# Tuning a minibinder against an M48 family metallopeptidase

The target is an M48 family metallopeptidase from Paracoccaceae, possibly a single domain of the protein. Its site combines a helical face, bearing arginines and aromatic side chains, with neighboring loops.

Target sequence: RLRDNRLEVETVSGTEEDIRGRLRAWYRVRGRDYMSRRIDTLVSSLPWVEAPPPFRLMEMSRQWGSCSPSGEIILNPHLVKAPRNCIDYVLIHEMAHLKHHDHGPAFWKLIDTHAGDWRKAKYHLDGLVEVLFTD

Starting 65-residue minibinder: MTLEEVIEKYKKILEKLRPYINEELAEEFIELLKSSKSIKEVDIKFEIFMEKIMEFIKIWRKSNQ

Every structure and effect here comes from computational prediction, with no measurement of binding. Each step mutates the working design, the best binder so far.

## Step 1: I48V and K52I

With I48V and K52I, the binder comes out ahead in the prediction and becomes the working design. Its Lys52 lay near the target's like-charged Arg20. Isoleucine removes that likely repulsion, keeps contact with target Tyr27 and Lys81, and adds Arg24. The smaller Val48 trades target Ile19 for Arg24, while binder Glu47 and Glu51 gain salt bridges to Arg20 and Arg24, respectively. Either mutation could be responsible.

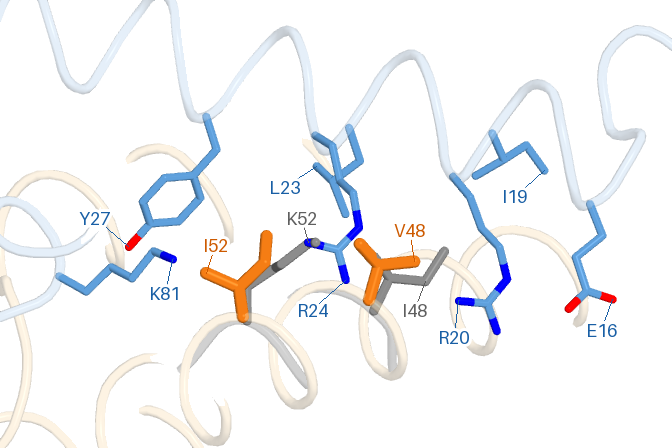
I48V and K52I near target Arg20, Arg24 and Tyr27, with old side chains gray, new ones orange and target residues blue. Here and below, any dashes link polar atoms that lie close in one sampled model; the text goes by what most predictions agree on, which may be fewer bonds.

## Step 2: E28D and I52L

E28D with I52L ranks about the same, so the working design stands. The shorter Asp28 still forms a salt bridge with target Arg30. Leu52 gives up target Arg24 but gains a backbone hydrogen bond to Lys81, perhaps an even exchange.

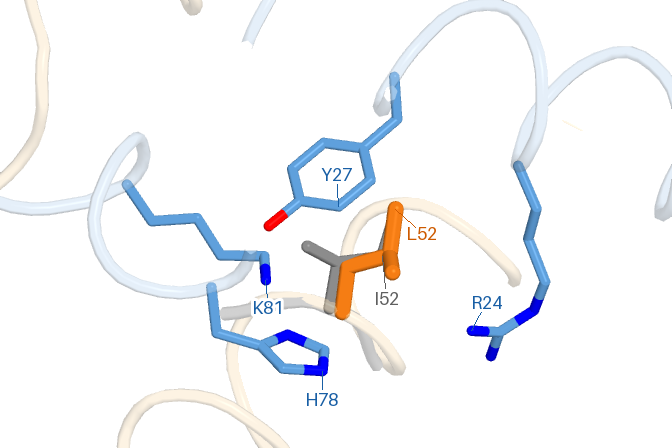
I52L beside target Arg24, Tyr27 and Lys81.

## Step 3: F29M and E47L

The calculation disfavors F29M with E47L. The binder's Phe29 rested against target Leu23 and Trp26, whereas methionine meets Tyr27 instead. Leu47 removes a negative charge near target Glu16 but sacrifices the Arg20 salt bridge. Either loss could matter.

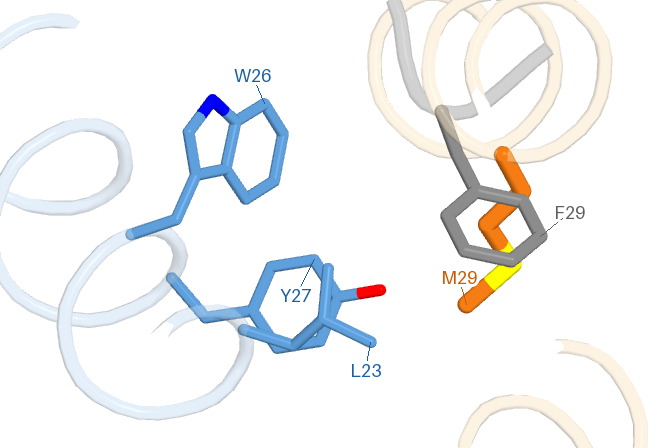
F29M among target Leu23, Trp26 and Tyr27.

## Step 4: E24D and F29M

Pairing E24D with F29M also ranks lower. Asp24 retains target Tyr34 but loses the salt bridge to Arg37, probably for lack of reach. Met29 now makes no lasting contact, which suggests that a flexible chain substitutes poorly for the flat ring.

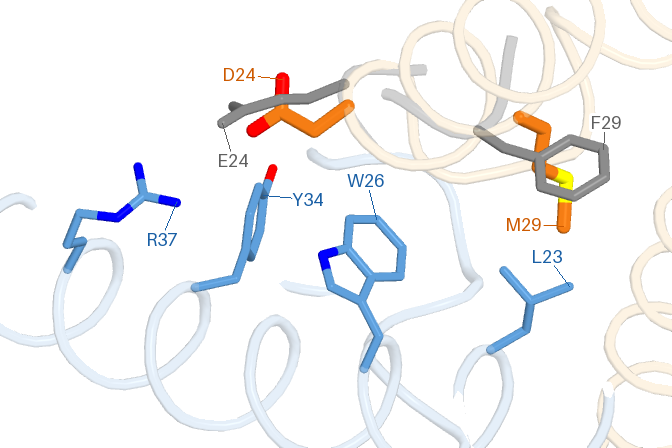
E24D and F29M with target Leu23, Trp26, Tyr34 and Arg37.

## Step 5: L25R and I53V

L25R with I53V is predicted to bind much worse. The binder's Leu25 nestled against target Tyr27, Arg30 and Val80; arginine offers only a hydrogen bond to the Val80 backbone. Nearby, binder Asn22 rearranges its hydrogen bonds. Ile53 was marginal to the interface, making position 25 the likelier cause.

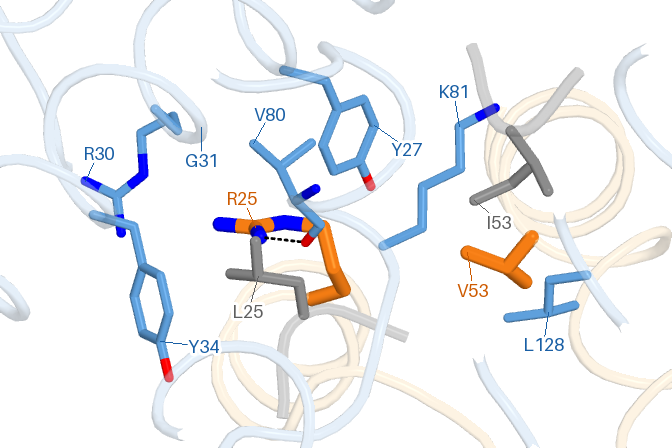
L25R and I53V with target Tyr27, Arg30, Val80 and Leu128.

## Step 6: I59F and W60M

The calculation favors I59F with W60M, and both are carried forward. Phe59 keeps target Trp64 and His78 and extends to Ser61 and Asn76, so its ring plausibly covers this loop surface more fully. Met60 also retains target Trp64, exchanging Trp118, Lys122 and Leu125 for Leu128 and Val129. The two contributions cannot be separated.

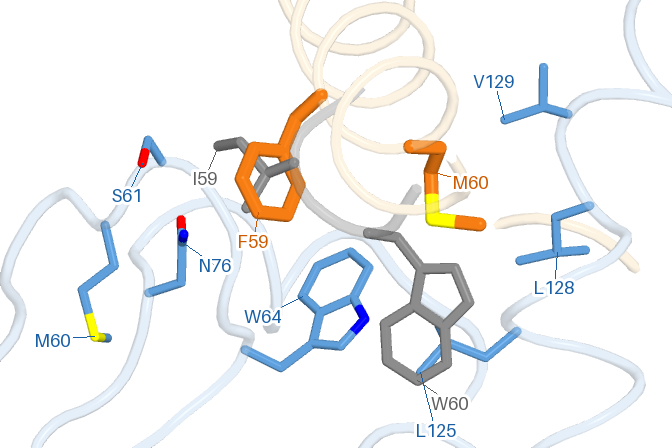
I59F and W60M near target Ser61, Trp64, Asn76 and Leu128.

## Step 7: I7V and E28Q

I7V and E28Q leave the ranking essentially level and are not kept. Binder position 7 has no stable target contact with either residue. Gln28 stays against target Trp26 without the Arg30 salt bridge, so that charge pair appears dispensable.

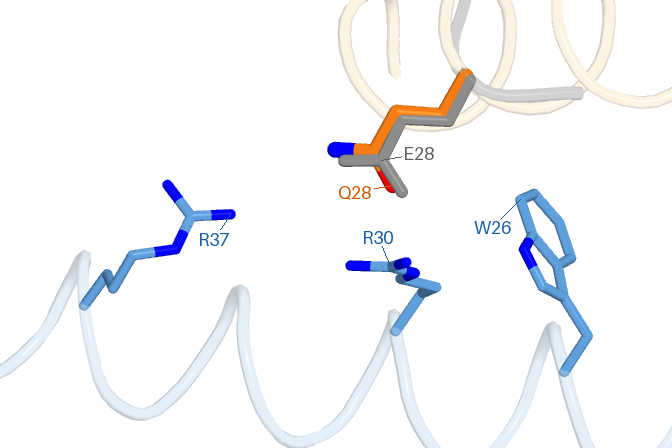
E28Q beside target Trp26, Arg30 and Arg37.

## Step 8: E28F and E55Y

Introducing E28F and E55Y puts the design far behind in the prediction. The binder's salt bridges from these positions to target Arg30 and Arg24 disappear, and its pose shifts. Phe28 meets target Arg22, Leu23 and Trp26, while binder Phe29 loses Trp26; Tyr55 meets target Val131. The added rings may not fit the original arrangement.

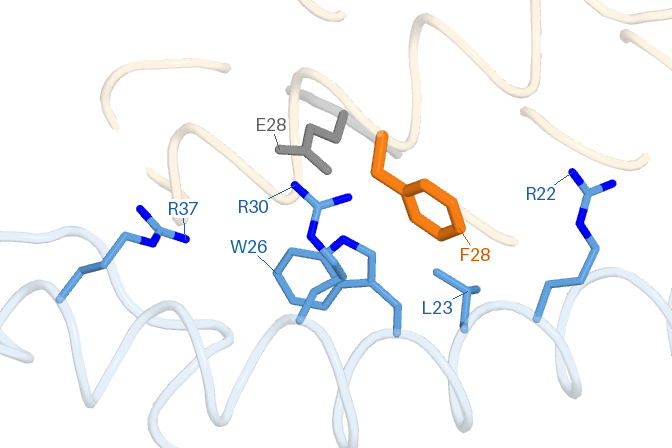
E28F with target Arg22, Leu23, Trp26 and Arg30.

## Step 9: L25V and K45H

L25V with K45H ranks far lower. Val25 keeps target Tyr27 but no longer reaches Arg30, while binder position 45 only grazes the target either way. Valine may simply be too short, though contacts with target Leu128 and Phe133 change as well.

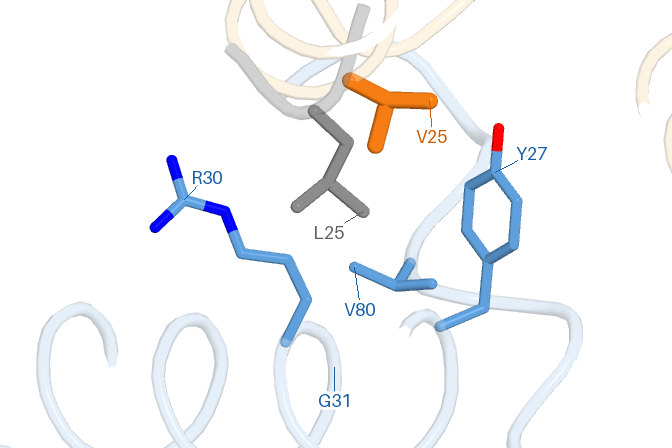
L25V near target Tyr27, Arg30 and Val80.

## Step 10: V42I and I57V

The prediction hardly moves for V42I with I57V, and neither is adopted here. Binder position 42 stays off the interface. Val57 loses target Val129 but holds Leu132 and Phe133, apparently enough for this hydrophobic patch.

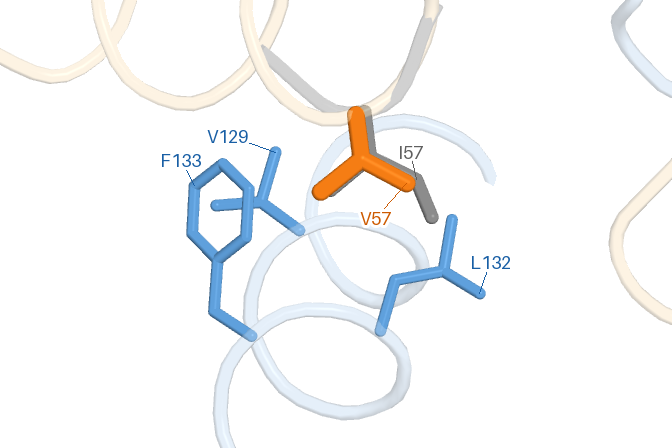
I57V against target Val129, Leu132 and Phe133.

## Step 11: L25Y and I44Q

The calculation strongly disfavors L25Y with I44Q. Tyr25 loses target Arg30, and the polar Gln44 loses target Ile19. Binder Phe29 and Leu32 also leave target Trp26. With arginine, valine and tyrosine all in poorly ranked pairs, position 25 seems to need leucine's size and shape, although none was tested alone.

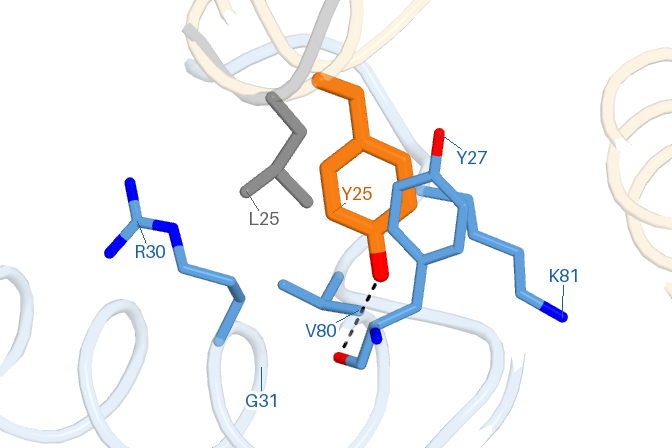
L25Y beside target Tyr27, Arg30 and Val80.

## Step 12: F29K and E55R

F29K with E55R comes out far behind in the prediction, with a shifted pose. Lys29 hydrogen-bonds to target Tyr27 but abandons Leu23. Arg55 exchanges the salt bridge to target Arg24 for contact with Val131. Added positive charge probably suits this arginine-rich face poorly.

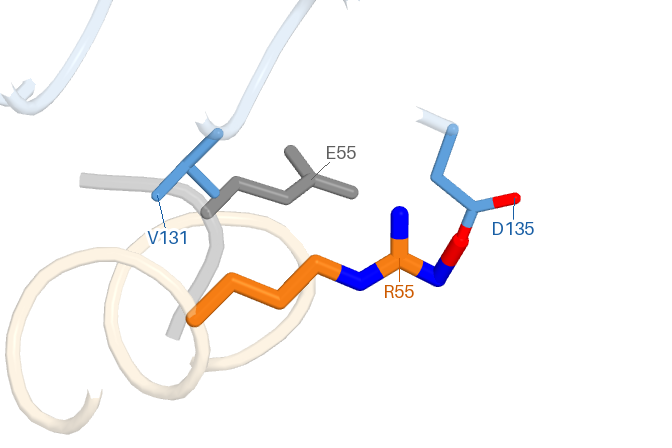
E55R near target Val131 and Asp135, with the old binder overlaid on the new pose.

## Step 13: N22M and F56I

N22M with F56I ranks much lower, and the model cannot place the binder reliably. Binder Asn22 had hydrogen-bonded to the backbone of target Val80, Lys81 and Ala82, partly through its own backbone. Methionine lacks its polar amide, and isoleucine lacks the Phe56 ring that lay against target Trp64, His78, Lys81 and Ala82. Either may have been an anchor.

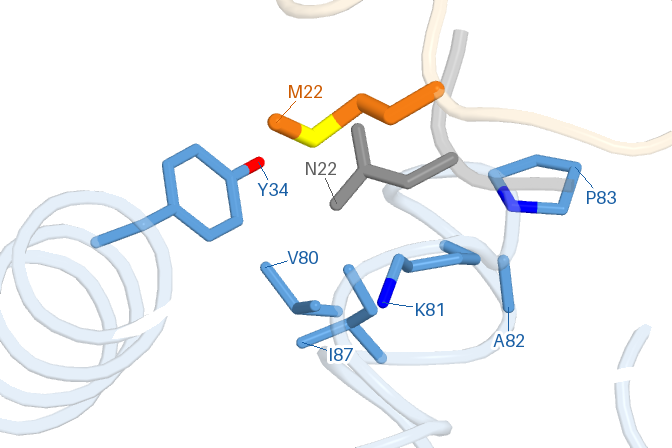
N22M at target Tyr34, Val80, Lys81 and Ala82.

## Step 14: E28K and S36G

Predicted binding is much worse with E28K and S36G. Lys28 keeps target Trp26 but replaces attraction to Arg30 with likely repulsion, which could explain why neutral glutamine fared better. Gly36 makes no steady target contact, yet could loosen its binder loop.

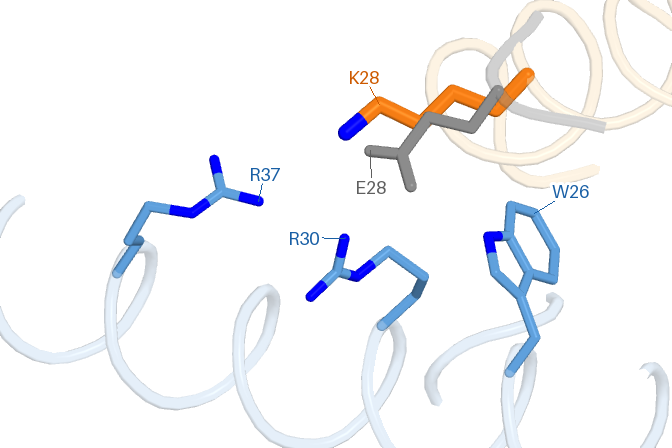
E28K with target Trp26, Arg30 and Arg37.

## Step 15: E55L and R61Y

E55L with R61Y roughly ties the working design, which is retained. Leu55 forfeits the salt bridge to target Arg24, and Tyr61 loses arginine's contacts with target Val129 and Phe133. A new bridge from binder Glu28 to target Arg37 may compensate. Losing the Glu55 bridge therefore seems insufficient to explain steps 8 and 12.

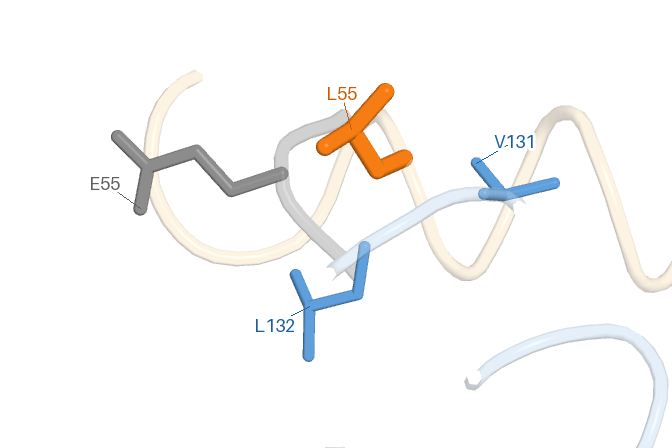
E55L near target Val131 and Leu132, with the old binder overlaid on the new pose.

## Step 16: I39V and V42I

I39V with V42I ranks higher and becomes the working design. Neither binder position holds a target contact, before or after. Elsewhere, binder Leu17 gains target Phe133 and Leu25 gains Val80, while other contacts lapse. The contacts do not clearly explain the result; altered packing within the binder is one possibility.

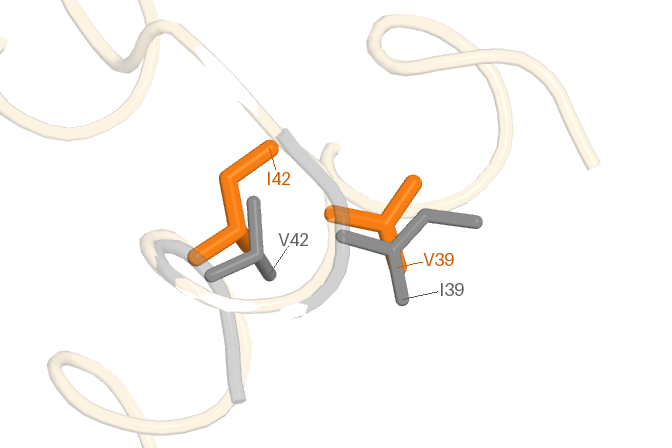
I39V and V42I, with no target residue close enough to draw.

## Step 17: F56V and F59W

F56V with F59W is predicted to bind worse, and the pose changes. Both binder positions leave target Trp64 and His78. Val56 picks up target Leu128 and Leu132, while Trp59 moves to Tyr123, Gly127 and Leu128 and hydrogen-bonds to the His124 backbone. These contacts apparently cannot replace those of the paired phenylalanines.

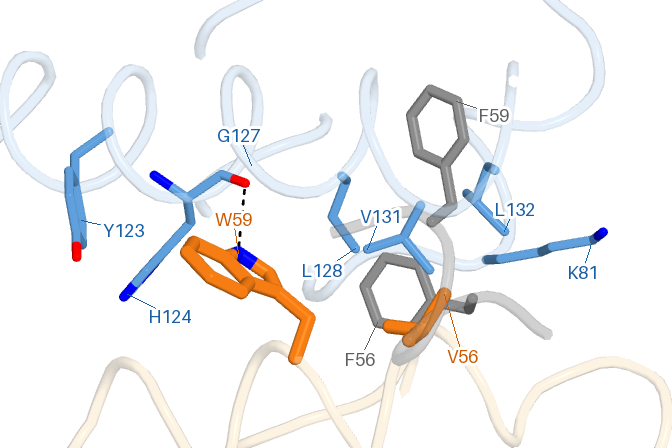
F56V and F59W near target Lys81, Tyr123, His124 and Leu128, with the old binder overlaid on the new pose.

## Step 18: I21L and N22T

I21L with N22T falls far behind in the prediction, yielding no trustworthy binding mode. Binder Ile21 only brushed the target, so suspicion falls on losing Asn22, as in step 13. Threonine is polar, but its short, branched side chain may not support the same hydrogen bonds.

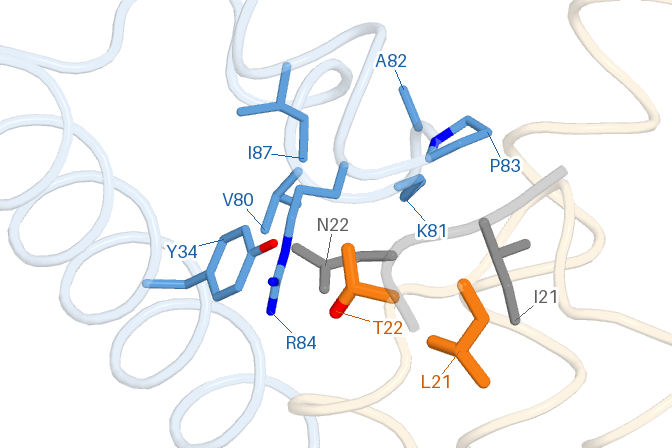
I21L and N22T near target Tyr34, Val80, Lys81 and Ala82.

## What this target wants from a binder

The best design, from step 16, carries I39V, V42I, I48V, K52I, I59F and W60M. It ranks far above the start, with a confidently predicted interface.

Final sequence: MTLEEVIEKYKKILEKLRPYINEELAEEFIELLKSSKSVKEIDIKFEVFMEIIMEFIKFMRKSNQ

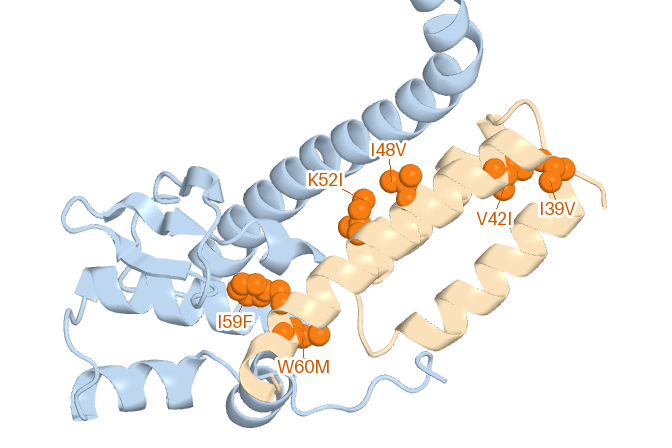
The final complex, with the target pale blue, the binder pale orange and side chains that differ from the start as orange spheres.

Although every mutation was tested in a pair, patterns emerge. The predictions favor binder Asn22 against the target backbone at Val80 to Ala82, Leu25 against Tyr27 and Arg30, and Phe29 against Leu23 and Trp26. They favor aliphatic residues at binder positions 48 and 52, facing the target helix. Around target Trp64, they prefer phenylalanines at binder positions 56 and 59, with methionine at 60.

Binder glutamates at 24, 47 and 51 complement the target's arginines, while position 28 tolerates aspartate or glutamine and 55 tolerates leucine. The predictions argue against replacing binder Asn22, Leu25 or Phe29, shrinking Phe56, adding positive charge opposite the arginine-rich helix, or placing aromatic rings at both 28 and 55.